Antibody recognition of a phage tail protein

The starting design is an antibody Fv that sits against a largely helical surface of a phage tail protein. Every structure and binding outcome described here is computed, and none is measured.

Target sequence: MGFNLKSIKTVQTFDYEVKDEQGNPTGVIFTLAGPNHPIRKAAQMAANRKLIASARKTGRVELPDPEDSEAQRVKDLTAFTLGWRGYADESGEVAFTPEAASALYGDPELLWLSNQIDTALGEQDRFTKRVGTS

Starting design: VH: DVQLVESGGGLVQPGGSRKLSCSASGFIFSIYSMHWVRQAPEKGLEWVAYISRDGSKKYYADTVKGRFTISRDDPKNTLFLQMTSLRSEDTAMYYCVREVSTYLGYHYFFWGQGTTLTVSS VL: DIVMTQATSSVPVTPGESVSISCRSSKSLLNDLGYNELYWFLQRPGQSPQLLIYRASNRASGVPDRFSGSGSGTAFTLTISRLEAEDVGVYYCMQSLEASLTFGAGTKLELK

Binder residues are marked HC for the heavy chain and LC for the light chain, and numbered sequentially along each chain rather than by an antibody convention.

CDR-H3 occupies the centre of the site. HC Y103 lies among target R73, L77, F80 and L121, hydrogen bonding to target D76 and, through its backbone, D118. HC S101 rests against target G122 and E123, while HC E99 forms a salt bridge with target R126. In CDR-H1, HC I28, S30 and I31 meet the target loop from K19 to G23, and HC S33 hydrogen bonds to target E123. The light chain reaches target Q44, L51, R126 and R130. This design is the current lead as the steps begin.

The binder bearing HC S52N + HC S101R + LC D32Y is predicted to stick to the target worse than the current lead. The asparagine gives up the serine's contact with target F127. The arginine still lies against target G122 but loses the contact with E123 and a backbone hydrogen bond to T119, and the tyrosine finds no steady partner. Packing around target R126 also loosens, so the site seems to shed contacts without compensation.

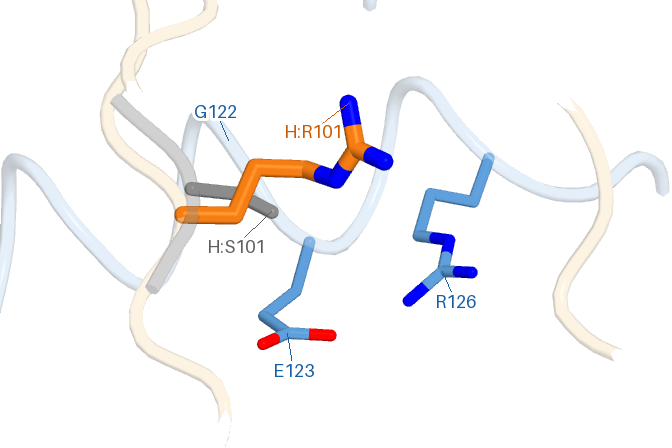
HC S101R beside target G122, E123 and R126, with the old side chain gray, the new one orange and target residues blue. Here and below, any dashes link polar atoms that lie close in one sampled model; the text goes by what most predictions agree on, which may be fewer bonds.

Introducing HC V100N + HC S101R is expected to lower binding. The valine has no steady target contact, and the asparagine only grazes target T119. The arginine hydrogen bonds to the backbone of target G122, but HC S30 and S33 lose their bonds to target G23 and E123. These losses may outweigh new contacts at target W112 and Q44.

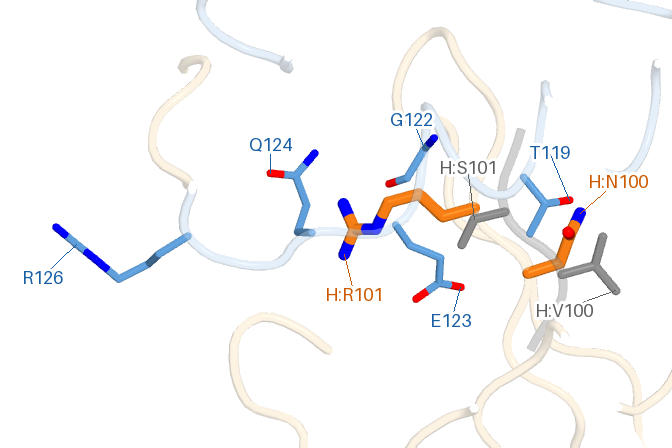
HC V100N + HC S101R near target T119, G122, E123 and R126.

For the HC S33G + HC S101R + HC L104I variant, the predicted affinity declines. Glycine has no hydroxyl to offer target E123, and the isoleucine loses the leucine's faint touch on target A47. The arginine again bonds to target G122, but also lies close to target R126, where like charges could repel.

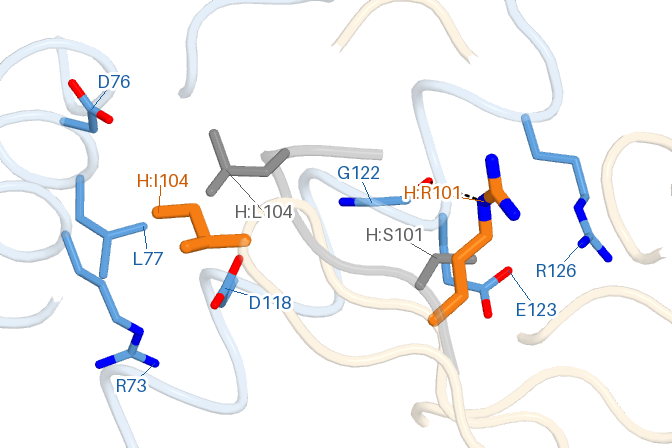
HC S101R + HC L104I with target R73, D76, D118, G122 and R126.

With HC S33F + LC G34K in place, the binder is modelled to bind worse. The hydrogen bond to target E123 disappears, neither new side chain finds a steady partner, and the antibody adopts a different pose. Both glycine and phenylalanine at HC 33 forfeit that bond, which suggests a role for the small hydroxyl side chain, although neither replacement is tested alone.

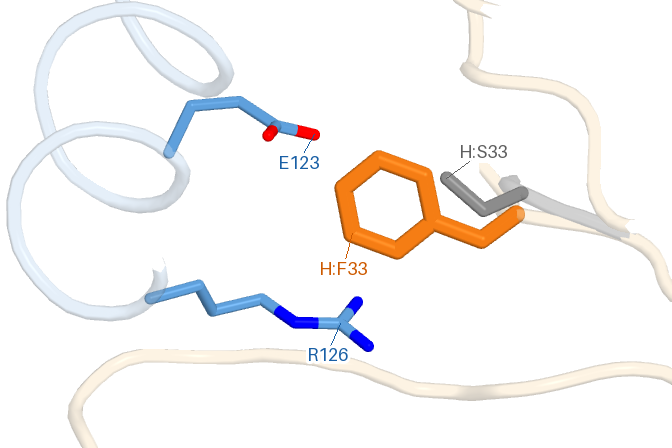
HC S33F near target E123 and R126, with the old binder laid onto the new pose.

The modelled interaction of the HC I28S + HC Y103Q + HC Y106A + LC L33R variant loses a great deal of strength against the current lead. No reliable bound arrangement emerges, so only the old contacts can guide interpretation. Glutamine is probably a poor substitute for the ring lying among target L77, F80 and L121, but the side chains meeting target E21 and Q44 change too.

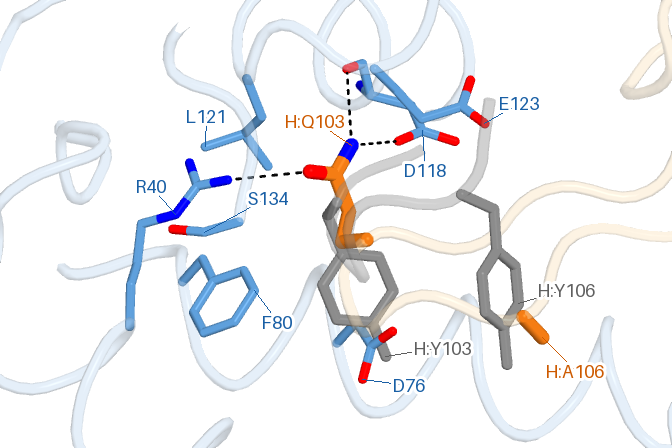
HC Y103Q + HC Y106A with target R40, D76, F80, D118 and L121.

The binder bearing HC I28L + HC E99D + HC T102R + HC L104F is predicted to stick far worse, and it too cannot be placed with confidence. Aspartate shortens the side chain that pairs with target R126, while arginine and phenylalanine add bulk at positions that only brush the target. The contacts do not reveal which change is responsible.

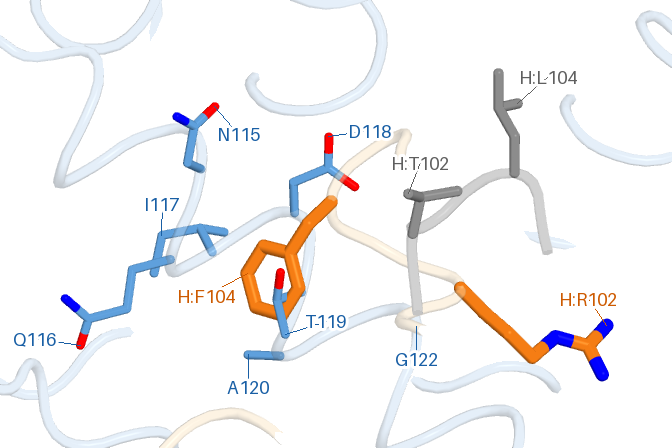
HC T102R + HC L104F near target N115, D118 and T119, with the variant laid onto the earlier design's pose.

Introducing HC I28R + LC L33A + LC S100A + LC L101I lowers the computed binding. The antibody settles into a different pose, in which HC 28 leaves target E21 and its new positive charge lies near target R73, a likely source of repulsion. LC 33 loses its packing against target Q44, although LC I101 gains contact with target F127.

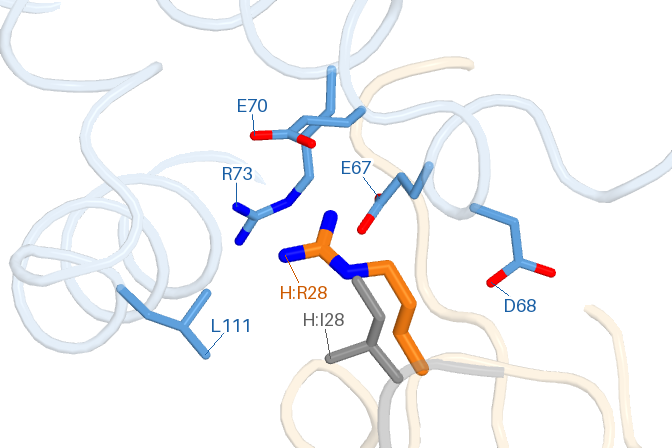
HC I28R near target E67, E70 and R73, with the old binder laid onto the new pose.

For the HC K57Q + HC S101R + HC T102R + LC D32Y variant, the predicted affinity improves, and it becomes the current lead. The pose shifts, and HC R101, though still near target R126, now forms a salt bridge with target D125 and backbone hydrogen bonds with E123. HC R102 extends along target N115, D118 and T119, bonding to the last, where the threonine hardly reached the surface. LC Y32 engages target P35 and K41, and HC Q57 keeps the contact with target F127. Both arginines and the tyrosine also appear in less favored variants, so the benefit probably depends on the combination and its pose.

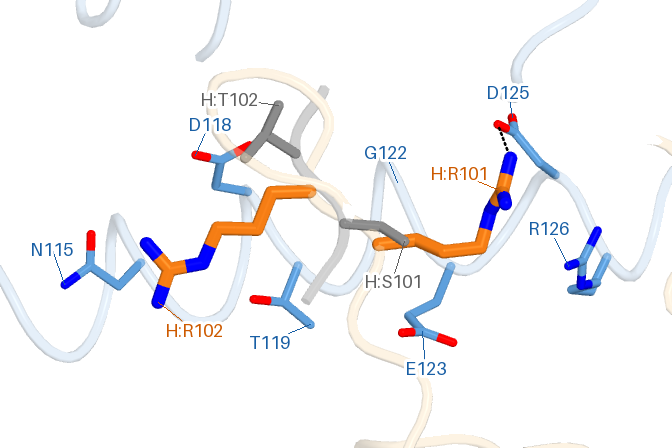
HC S101R + HC T102R along target N115, D118, T119, E123, D125 and R126.

With HC Y32Q + LC L97F + LC L101Y in place, the binder is expected to bind about as well as the current lead, which is retained. LC Y101 turns a faint contact with target R126 into a hydrogen bond and lies against target F127, which LC F97 merely skims. Meanwhile HC 32 loses target T119, and HC S52 and R53 release target F127. Gains and losses appear to cancel.

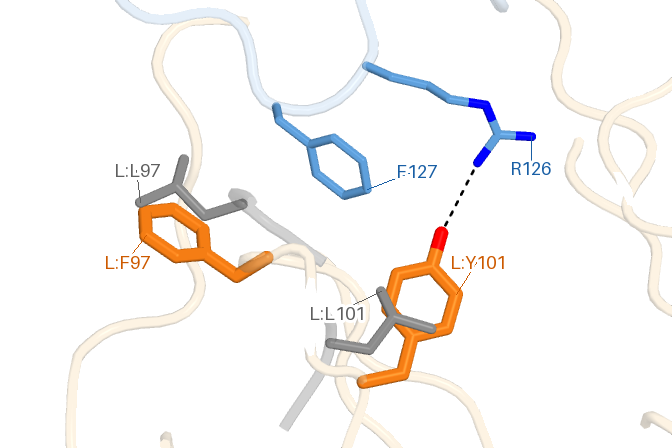
LC L97F + LC L101Y beside target R126 and F127.

The predicted interaction of the HC R53F + HC R101E + HC L104Y + LC Y32E variant is far weaker than that of the current lead. HC E101 forms a salt bridge with target R126 and HC Y104 bonds to target D76, both locally attractive. However, HC 101 loses its bonds to target E123 and D125, HC 53 leaves target Y16, and LC 32 leaves target P35 and K41. The pose shifts and CDR-H1 loses contacts along the target's K19 to G23 loop, probably costing more than the new pairs return.

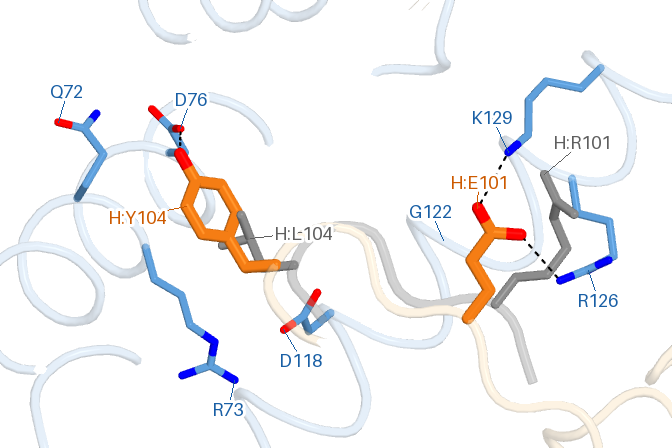
HC R101E + HC L104Y with target R73, D76, D118 and R126.

The binder bearing HC Y106P + LC E37Y + LC A99G is predicted to stick better, and becomes the current lead. Neither HC 106 nor LC 37 has a steady target contact before or after, and the glycine reduces contact with target R126, so direct contacts do not explain the gain. Proline may restrain CDR-H3 in a useful shape. Elsewhere, HC I31 and R53 regain target Q116 and E123, and HC R101 bonds to the backbone of target G122, while some contact with target F127 is lost.

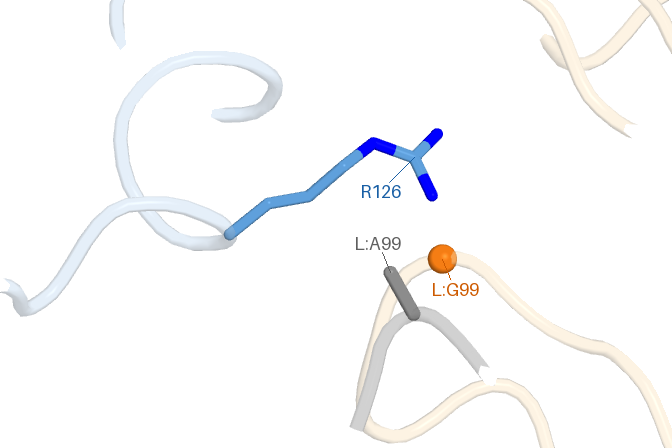
LC A99G beside target R126.

Introducing HC I28T + HC R101W is expected to lower binding sharply. Tryptophan still covers target G122 and R126 and removes a like-charge pairing, but it loses the hydrogen bond to target G122 and the contact with E123. Threonine only grazes target E21, where isoleucine rested against it. Bulk alone seems insufficient at HC 101, though either replacement could account for the loss.

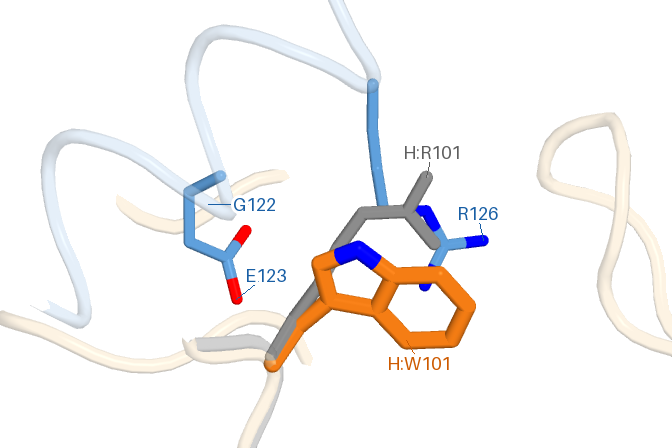
HC R101W with target G122, E123 and R126.

For the HC R101S + HC R102G + LC Y32D + LC Y35N variant, the computed affinity declines steeply. Serine stays against target G122 and E123 but lacks the arginine's hydrogen bond. Glycine removes the long side chain spanning target N115 to T119, LC 32 loses target P35, N36 and T128, and LC 35 loses a slight touch on target Q44. This broad loss of contact is the likely cause.

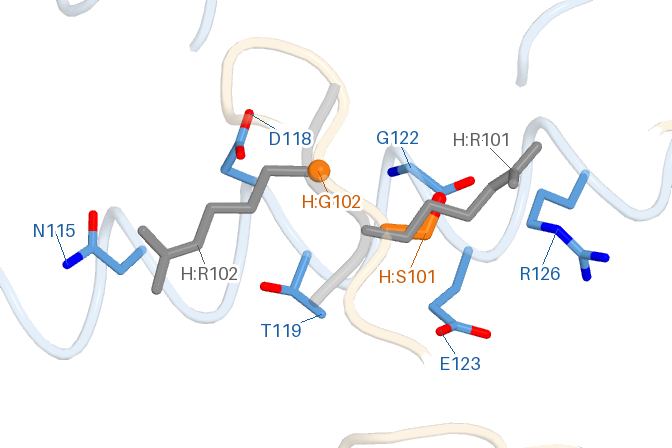
HC R101S + HC R102G along target N115, D118, T119, G122 and E123.

With LC Y32G + LC L33N in place, the binder is predicted to bind better, and takes over as the current lead. The tyrosine's contacts vanish, but LC N33 hydrogen bonds to target D125 and, through its backbone, Q44, both of which the leucine only brushed. LC N31 also bonds to the backbone of target D125, and HC L104 reaches target F80. Glycine may give CDR-L1 the freedom to present its amides to this polar patch.

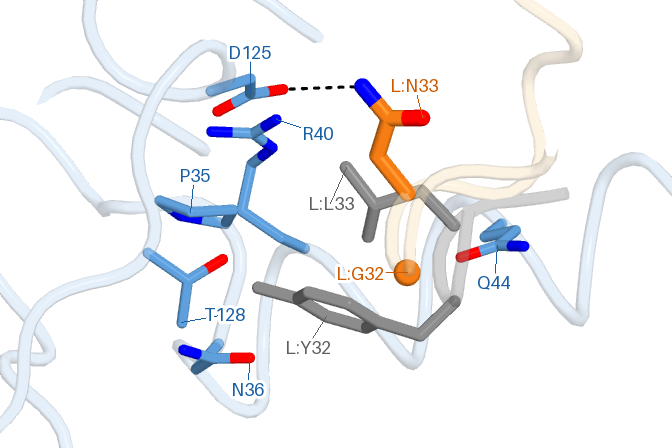
LC Y32G + LC L33N among target P35, N36, Q44 and D125.

The modelled interaction of the HC Y50F + HC R53A + LC G34S variant roughly keeps the strength of the current lead, which stays in place. Phenylalanine loses the tyrosine's hydrogen bond to target R126 but keeps the packing and adds target F127. Alanine gives up target Y16, A120 and E123. The serine settles against target Q44 as LC N33 loses its bond there. The lost contacts may be either dispensable or offset by the new ones.

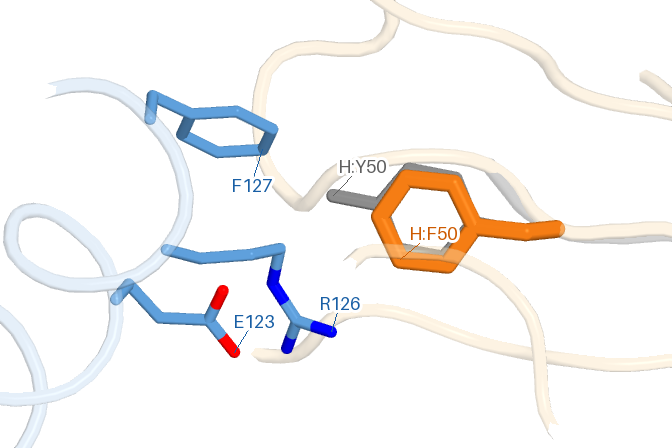
HC Y50F near target E123, R126 and F127.

The best design overall is the one completed by LC Y32G + LC L33N, and it is predicted to bind far better than the start, with a confidently modelled interface. Its net replacements are HC K57Q + HC S101R + HC T102R + HC Y106P + LC D32G + LC L33N + LC E37Y + LC A99G.

Final design: VH: DVQLVESGGGLVQPGGSRKLSCSASGFIFSIYSMHWVRQAPEKGLEWVAYISRDGSQKYYADTVKGRFTISRDDPKNTLFLQMTSLRSEDTAMYYCVREVRRYLGPHYFFWGQGTTLTVSS VL: DIVMTQATSSVPVTPGESVSISCRSSKSLLNGNGYNYLYWFLQRPGQSPQLLIYRASNRASGVPDRFSGSGSGTAFTLTISRLEAEDVGVYYCMQSLEGSLTFGAGTKLELK

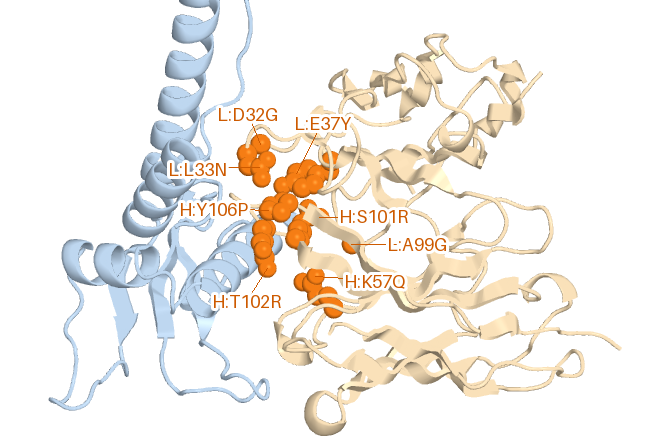
The final complex, with the target pale blue, the binder pale orange and side chains that differ from the start as orange spheres.

The predictions favor a binder whose CDR-H3 follows the target from N115 to R126. Arginines at HC 101 and 102 together supply long, polar side chains that lie along this stretch. HC Y103 and L104 supply aromatic and aliphatic surface around target F80, and the backbone of HC 103 to 105 hydrogen bonds to target D118. Around this core, the favored design keeps a hydroxyl at HC 33 for target E123, an acid at HC 99 and a ring at HC 50 for target R126, and isoleucine at HC 28 against target E21. On the light chain, asparagines flanking LC G32 suit target D125.

The predictions disfavor combinations that remove the HC 33 hydroxyl or the HC 103 ring, replace HC I28, put glutamate or tryptophan at HC 101, or carry only one of the paired arginines. Because every step changes several residues, these preferences are inferences about combinations, and a new contact is best judged by what the rest of the interface keeps.